A binder at this site had to satisfy several kinds of chemistry at once. The target, a CobB/CobQ-like glutamine amidotransferase domain-containing protein from an Actinomycetes bacterium, presented a helical surface where arginines lay among aromatic rings and small alanines. Beside it ran loops that mixed exposed backbone, hydrophobic side chains and charges of both signs.

The target sequence was: MIRLLELYPEHLNLNGDRGNLVVLQRRLEWAAIEVQVSSYRPGESLGSEAPDFVLLGHGSPAAWRQIYADLARIAPTLQSWIDGSTQMLAVSSGFAALHGLIRGLPTEVNKVPRISKFEVAEFENGQVVGYKNTDLDLPTLERFGNLIGTVLHGPILAKNTQFTSDLIGLMMNGQTKNLDLSPAISRYAEDACKLAIELSSE

The starting binder was a nanobody (VHH): EVQLVESGGGVVQPGGSLRLSCVASRIIVRLYVMAWYRQTPGNQRDWLATINDDGNSAYADSVKGRFTVSRDNAKNTVYLQMNSLRPEDTALYYCRDRENYYWGQGTLVTVSS

In silico complex, binder last:
Amino acid sequence: MIRLLELYPEHLNLNGDRGNLVVLQRRLEWAAIEVQVSSYRPGESLGSEAPDFVLLGHGSPAAWRQIYADLARIAPTLQSWIDGSTQMLAVSSGFAALHGLIRGLPTEVNKVPRISKFEVAEFENGQVVGYKNTDLDLPTLERFGNLIGTVLHGPILAKNTQFTSDLIGLMMNGQTKNLDLSPAISRYAEDACKLAIELSSE
Amino acid sequence: EVQLVESGGGVVQPGGSLRLSCVASRIIVRLYVMAWYRQTPGNQRDWLATINDDGNSAYADSVKGRFTVSRDNAKNTVYLQMNSLRPEDTALYYCRDRENYYWGQGTLVTVSS
């Protein structure tokens, strides 16, 4: 069973980044892997069991005013998890929020002129595409151990089938060689993500 | 332009106390997430404490129970009350506006006998 954890879903869904979780869930289920999806809300307890994946999405300044102290409070637990085997994706303001809270990240994040455009990033096993919308000097897409930080939206896991397959491989500790990750499964996940984006009333 | 000015640092014996102040200009601190960090030579800045706009606060384990963050909205000032100081608390202390990504200049705290 694979455990997926979504942090602050009621606050961190500004550009539809919950679609990343939907894509992961659908791809794993199509491969006949049992998936448990959980949500964390401010003030709750994280429990003792580390999830396999954590999503920290993008939210407005108003959302962050409500939750940042709570993120800071749980950061030591998140650190312990990613020091182990937990994989984590942090997007835009979520990526920025971890600076100064998670070891290995720079503590300085500065304002820059806003960039809003489709972008192609070079990453590990190839190119990754997404919509970049940020006014911070964050890396477009970068790995920090088990944490991946990005300012690419889309959602990134829907638009980048191989990137998502590689992430699933890490969550499974490389035990994916007998899993069916065919293009048909990837298209199903992509369609589910498009529907989630269309249903967003942003 | 936002300016954050820390003060209240100094030399103190182990077990002593200090209160650091961070006076802000061109922002209203009650509307923003404010935080305290410290830096020892050769290391990154370490997060210590955060205070939200609703007054909720959080602390790093290394200072929990000894340090208290607070603010005085009328004076547009954020405080860090530091009690039971230890030699390992010796550092340059920074205040930060988390939402606009501004840092202060820092104030030095030295804990030594």
């Amino acid at each position: 069973m694979i455990r997926l954890l979504e942090l602050y879903p009621e606050h961190l869904n500004l550009n539809g980044d919950r679609g990343n979780l939907v894509v992961l869930q659908r791809r794993l289920e199509w491969a006949a892997i049992e998936v448990q999806v959980s949500s964390y809300r401010p003030g709750e307890s994280l429990g003792s069991e580390a999830p396999d994946f954590v999503l920290l999405g993008h939210g407005s300044p108003a959302a962050w005013r409500q939750i940042y102290a709570d993120l800071a409070r749980i950061a030591p637990t998140l650190q312990s998890w990613i020091d182990g085997s937990t994989q984590m994706l942090a997007v835009s303001s979520g990526f920025a929020a971890l600076h100064g809270l998670i070891r290995g990240l720079p503590t300085e994040v500065n304002k820059v002129p806003r960039i809003s455009k489709f972008e192609v990033a070079e990453f590990e096993n190839g190119q990754v595409v997404g919509y970049k919308n940020t006014d911070l000097d964050l890396p477009t897409l970068e790995r920090f151990g088990n944490l991946i930080g990005t300012v690419l939206h889309g959602p990134i896991l829907a638009k980048n089938t191989q990137f998502t397959s590689d992430l699933i491989g890490l969550m499974m500790n490389g035990q994916t060689k007998n899993l069916d990750l065919s293009p048909a499964i990837s298209r199903y996940a992509e369609d589910a993500c498009k529907l989630a984006i269309e249903l967003s009333s942003e | 332009e936002v300016q954050l000015v820390e003060s209240g640092g100094g030399v103190v014996q182990p077990g002593g106390s200090l209160r650091l102040s961070c006076v802000a200009s061109r922002i209203i601190v009650r509307l923003y997430v404010m935080a305290w960090y410290r830096q020892t030579p050769g290391n990154q800045r370490d997060w210590l404490a955060t205070i939200n706009d609703d007054g909720n606060s959080a602390y790093a384990d290394s200072v929990k129970g000894r340090f208290t963050v607070s603010r005085d909205n009328a004076k547009n000032t954020v405080y860090l009350q530091m009690n039971s100081l230890r030699p390992e608390d010796t550092a340059l202390y920074y205040c930060r506006d988390r939402e606009n990504y501004y840092w202060g200049q820092g104030t030095l705290v030295t804990v030594s006998s």

Residues are numbered sequentially along each chain, not by an antibody scheme. Every structure and binding effect described here was predicted by computation, and none was measured.

In the starting model, the binder's CDR1 and CDR2 faced the target helix around R65, Y68 and A69, while CDR3 and several framework residues also reached the loops. Each mutant was built on the incumbent, the best design up to that point, and compared with it.

The first mutant carried R98V in CDR3. The arginine had lain against target Y68 and hydrogen-bonded to it and to the backbone of target A97 and H99. After R98V, the binder was predicted to bind more tightly, and this mutant became the incumbent. Valine kept only the contact with Y68, but binder Y37, Q44 and R96 found new hydrogen bonds to target Y68, the G104 backbone and the H99 backbone, respectively. R96 also released the target's T107 backbone. A compact side chain may have covered the tyrosine well enough while leaving its neighbours room to make the polar contacts.

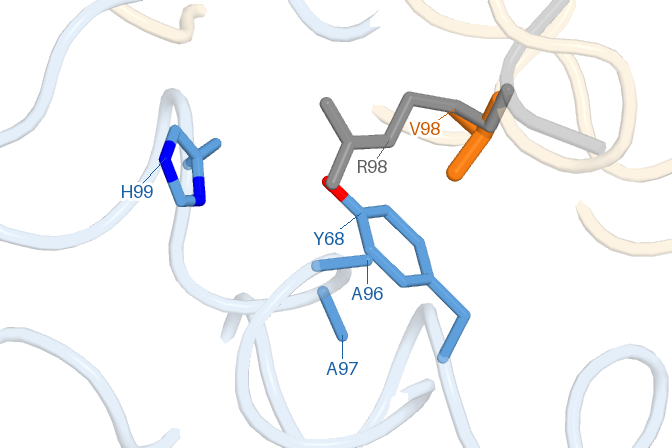
R98V is shown with the old side chain in gray, the new one in orange, and target Y68, A96, A97 and H99 in blue. The close-ups each come from a single predicted structure, whose polar contacts are dashed; the text counts only contacts that most of the models share.

V29Y+N52D+D53E changed one CDR1 position and two in CDR2. V29 had made no lasting contact, N52 had only grazed target R65, Q66 and A69, and D53 had rested against R65. The combination appeared to improve predicted binding greatly, and all three substitutions were carried forward. D52 settled against target A69, while Y29 and E53 had no steady partner. Elsewhere, binder Y32 met target R65 and binder A58 regained target A72, although the new Y37 and Q44 hydrogen bonds disappeared. The gain may have come from a reseating of the loops, but no single substitution could be credited.

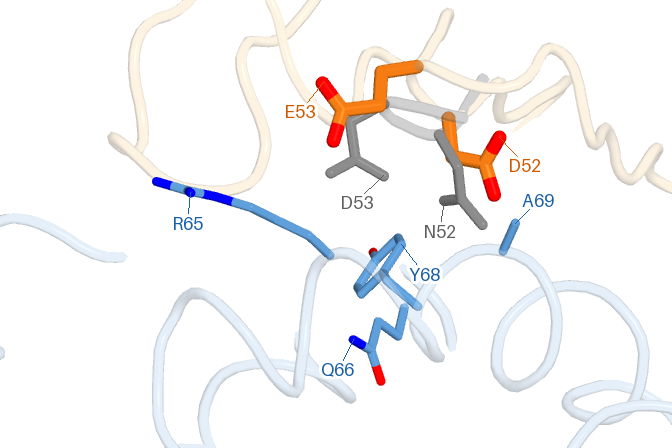
N52D and D53E are shown beside target R65, Q66, Y68 and A69.

V33I+D52Q+V98Y enlarged one residue in each CDR. Both valines had touched target Y68, and D52 had touched target A69. With these introduced, the computed verdict for binding was severe impairment. Yet I33 reached target W64, R65 and Y68, Q52 hydrogen-bonded to the helix backbone, and Y98 met target Y68 and A97. These richer contacts did not explain the loss, though crowding around Y68 was one possibility.

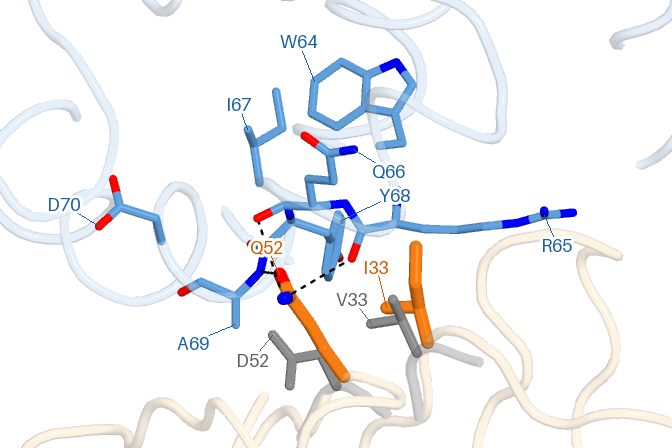
D52Q and V33I are shown along the target stretch from W64 to D70.

Y32F+Y101W exchanged two tyrosines for other aromatics. Y32 in CDR1 had leaned on target R65, and Y101 in CDR3 had lain across target V109, K111 and L136. After the pair, the binder was expected to bind far more loosely. F32 stayed on R65, but W101 left K111 and extended to target W64, Y68, A96 and A97. The whole binder shifted, and its A58 came away from target A72 and R73. The larger indole may have forced that movement, although the missing hydroxyl at position 32 could also have mattered.

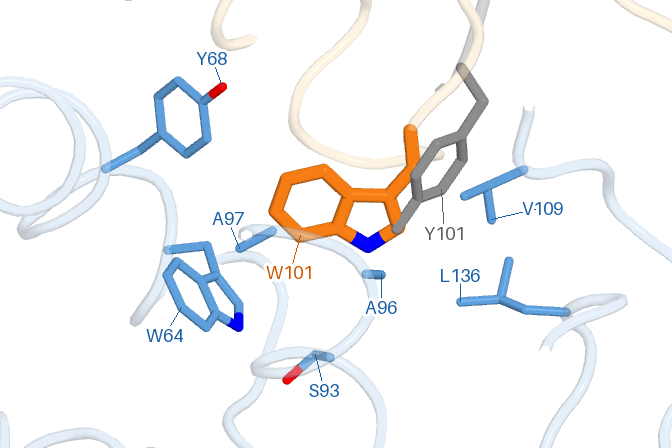
Y101W is shown among target W64, Y68, A96, A97, V109 and L136.

V33P+R96E+E99V altered CDR1 and two charges in CDR3. V33 had touched target Y68, R96 had hydrogen-bonded to the target's H99 backbone, and E99 had met target P61 while forming a salt bridge with R65. The set appeared to impair modelled binding sharply. P33 touched R65 instead of Y68, E96 made a hydrogen bond to H99, and V99 lay against target P61, W64 and R65 with no salt bridge. Losing that charge pair, reversing the charge at 96 and constraining CDR1 with proline were all plausible costs.

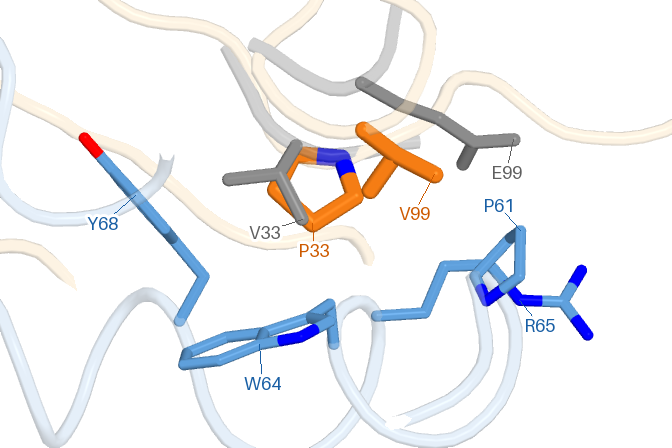
E99V and V33P are shown with target P61, W64, R65 and Y68.

T50Y+R96Y+Y101H replaced a CDR2 threonine that had touched target Y68 and A69. It also replaced the CDR3 arginine bonded to the target's H99 backbone and the tyrosine spanning target V109, K111 and L136. Once these were introduced, the predicted verdict was much weaker binding. Y50 kept its neighbours and added a hydrogen bond to the A69 backbone, but Y96 found no stable partner and H101 lost K111. The CDR3 losses probably outweighed anything gained in CDR2.

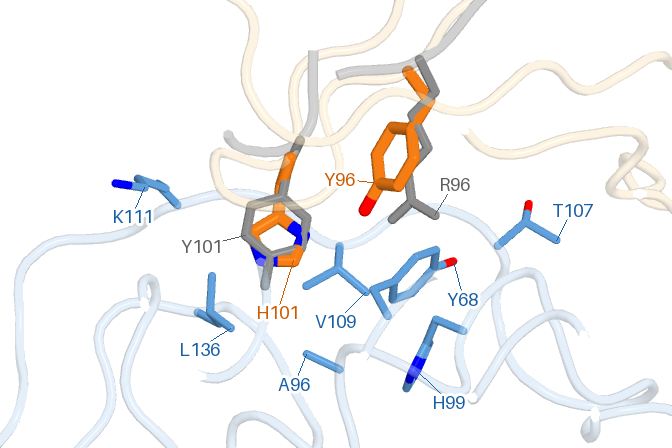
Y101H and R96Y are shown near target H99, T107, V109, K111 and L136.

Y32S+Y101L removed the ring on target R65 and the ring on target V109, K111 and L136. After these substitutions, the binder was computed to hold the target far more loosely. S32 made no persistent contact, and binder L101 retained V109 and L136 but not K111. Both replacements may have been too small to cover the long basic side chains that the tyrosines had met, though their separate costs were unresolved.

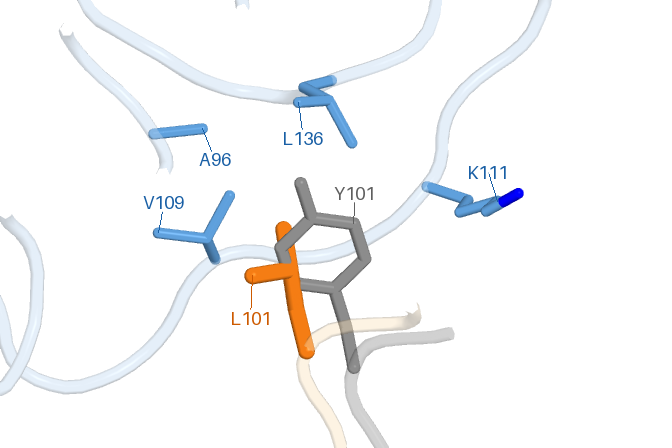
Y101L is shown with target A96, V109, K111 and L136.

R96F changed only the CDR3 arginine that had hydrogen-bonded to the backbone of target H99. In the prediction, it appeared to impair binding heavily. Phenylalanine made no steady contact, binder A58 lost target A72 and R73, and binder Y101 lost target K111. The Y37 and Q44 hydrogen bonds returned on the binder without making up the difference. Arginine can reach a backbone carbonyl and donate a hydrogen bond, which a phenyl ring cannot, so that interaction probably helped to seat the binder.

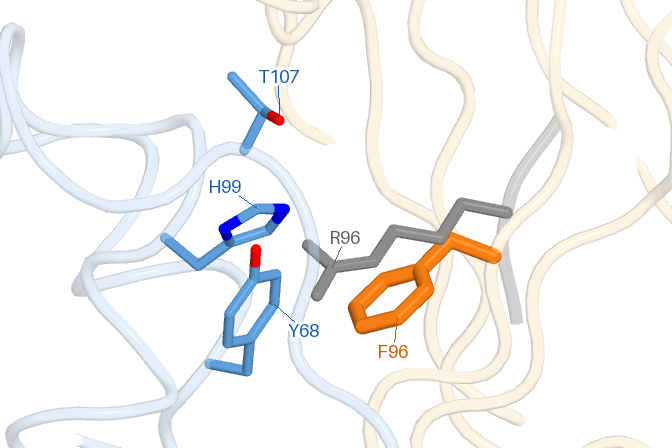
R96F is shown beside target Y68, H99 and T107.

Y32N put a small amide in place of the CDR1 ring that had rested on target R65. With it introduced, the verdict for predicted binding was a large impairment. N32 held no target residue, binder V33 lost target Y68, and binder A58 lost target A72 and R73. An aromatic face suits the flat, charged end of arginine, and its removal seemed to disturb the fit along the helix.

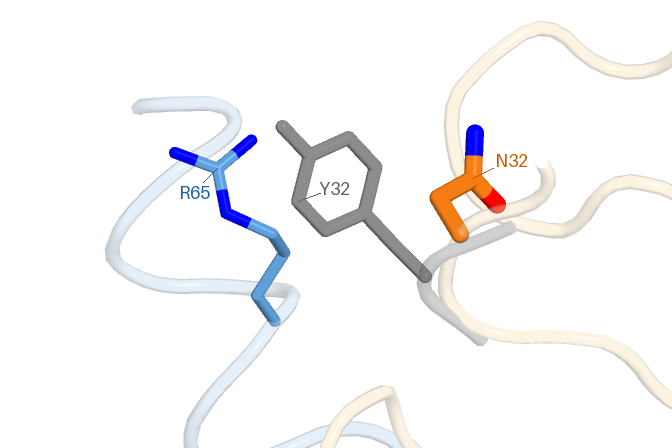
Y32N is shown with target R65.

I28T+V33I lay wholly in CDR1, where I28 had made no lasting contact and V33 had touched target Y68. After the pair, the binder was predicted to bind more tightly, and it became the incumbent. T28 likewise had no steady partner, while I33 spanned target R65 and Y68. Binder T50 lost its contact with target A69. The extra carbon of isoleucine plausibly filled space against the helix, but an indirect effect of T28 could not be excluded. The result also suggested that V33I had not by itself caused the poor showing of V33I+D52Q+V98Y.

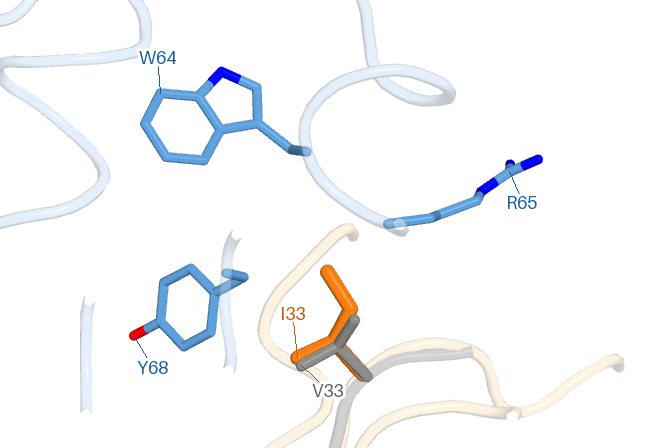
V33I is shown against target W64, R65 and Y68.

Y32S+R96T+V98F changed the binder's partners for target R65, the H99 backbone and Y68, respectively. Together they appeared to impair computed binding severely. The binder could not be placed reliably, so no new contacts could be read. The loss was consistent with the single substitutions at 32 and 96, and said little about F98 itself.

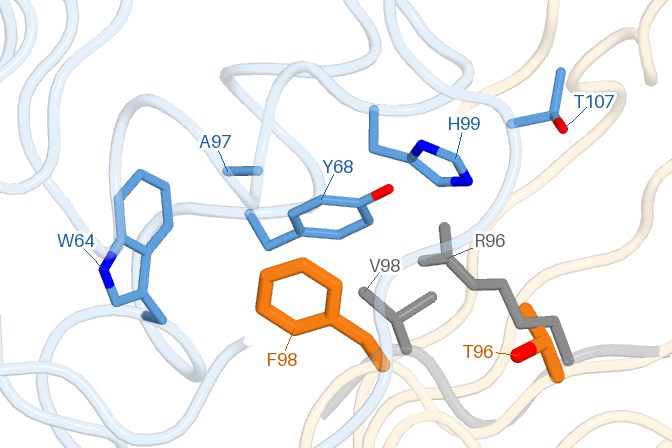
V98F and R96T are shown with target W64, Y68, A97, H99 and T107.

Y32K+V98P replaced the CDR1 tyrosine on target R65 and the CDR3 valine on target Y68. When both were introduced, the modelled verdict was far poorer binding. P98 still touched Y68, but K32 brought a positive charge close to R65, and the binder lost contacts with target A72, R73 and K111. Repulsion was a likely contributor, and proline may also have distorted CDR3.

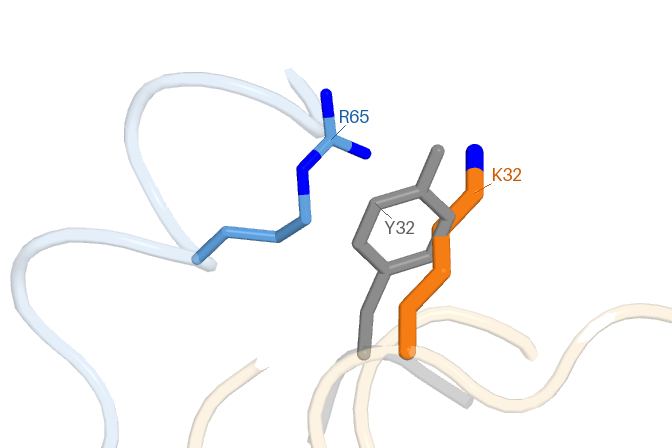
Y32K is shown next to target R65.

Y101I changed only the CDR3 tyrosine lying over target V109, K111 and L136. After Y101I, the binder was expected to bind much more loosely. Isoleucine kept V109 and L136 and lost K111, with no contact changes elsewhere. Hydrophobicity alone therefore seemed insufficient. Tryptophan, histidine and leucine had also missed K111, which suggested that tyrosine's length and polar tip suited this partly greasy, partly charged patch.

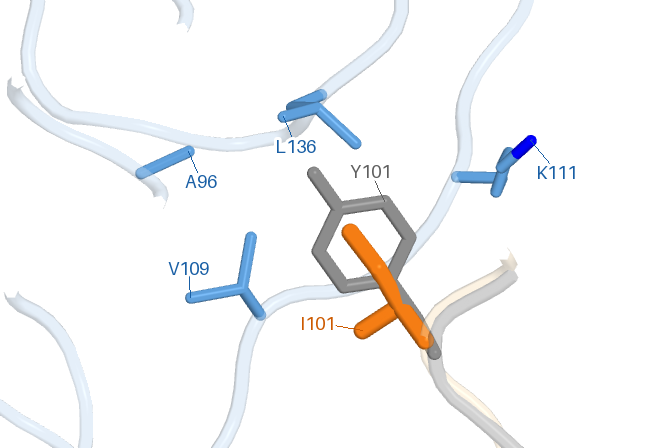
Y101I is shown among target A96, V109, K111 and L136.

R30I+Y32E+S57T altered two CDR1 residues and one in CDR2. Only Y32 had touched the target steadily, at R65. The trio appeared to weaken predicted binding greatly. No dependable arrangement of the complex emerged, so contacts offered no explanation. Glutamate might in principle have paired with R65, but in this company an opposite charge did not stand in for the ring.

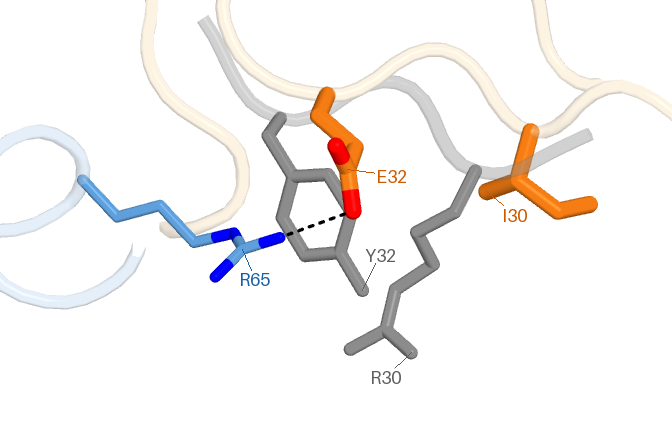
Y32E and R30I are shown with target R65.

R30I+E53D+V98I made one substitution in each CDR. R30 and E53 had lacked stable contacts, while V98 had sat against target Y68. With these introduced, the predicted verdict was impairment, though milder than the other losses. I30 and D53 remained without partners, and I98 stayed on Y68. Binder T50 even regained target A69, and binder R96 the target's T107 backbone. The contacts did not account for the decline, which could not be assigned to any one substitution.

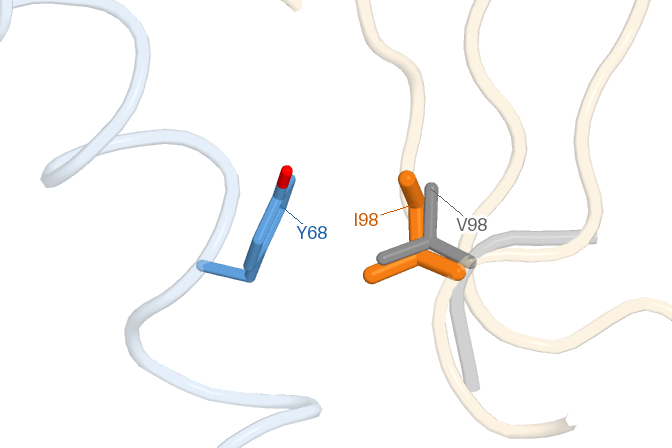
V98I is shown beside target Y68.

The best design overall was thus I28T+V29Y+V33I+N52D+D53E+R98V. It was predicted to bind far better than the start, and its interface was modelled with confidence.

Its sequence was: EVQLVESGGGVVQPGGSLRLSCVASRITYRLYIMAWYRQTPGNQRDWLATIDEDGNSAYADSVKGRFTVSRDNAKNTVYLQMNSLRPEDTALYYCRDVENYYWGQGTLVTVSS

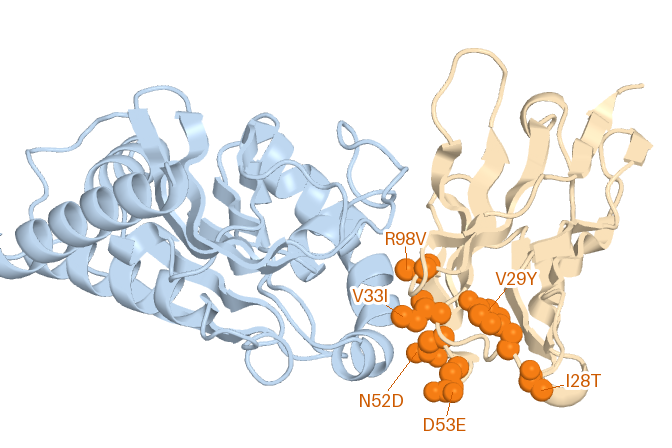
The whole final complex is shown with the target in pale blue, the binder in pale orange, and the side chains that differ from the start as orange spheres.

Along the target helix, the predictions favored an aromatic ring at binder position 32, with tyrosine the best supported, to lie against target R65. They favored moderately sized aliphatic residues around target Y68, namely isoleucine at 33 and valine at 98. Binder D52 on target A69 and the salt bridge from binder E99 to R65 belonged to the best design, though neither was tested alone. At the target loops, the preferences were arginine at 96 for the H99 backbone and tyrosine at 101 across V109, K111 and L136. The binder's unchanged framework completed the surface, notably W47 against target A72 and L101, and R45 paired with target E108.

The predictions disfavored small or charged residues at binder position 32, loss of the long hydrogen-bond donor at 96, and every replacement tried at 101. Aromatics, proline and isoleucine at 98 appeared only in poorer combinations, which made them suspect without isolating their effect. Added contacts were an unreliable guide, and the favored designs adjusted the fit around target R65 and Y68 while keeping binder Y32, R96 and Y101.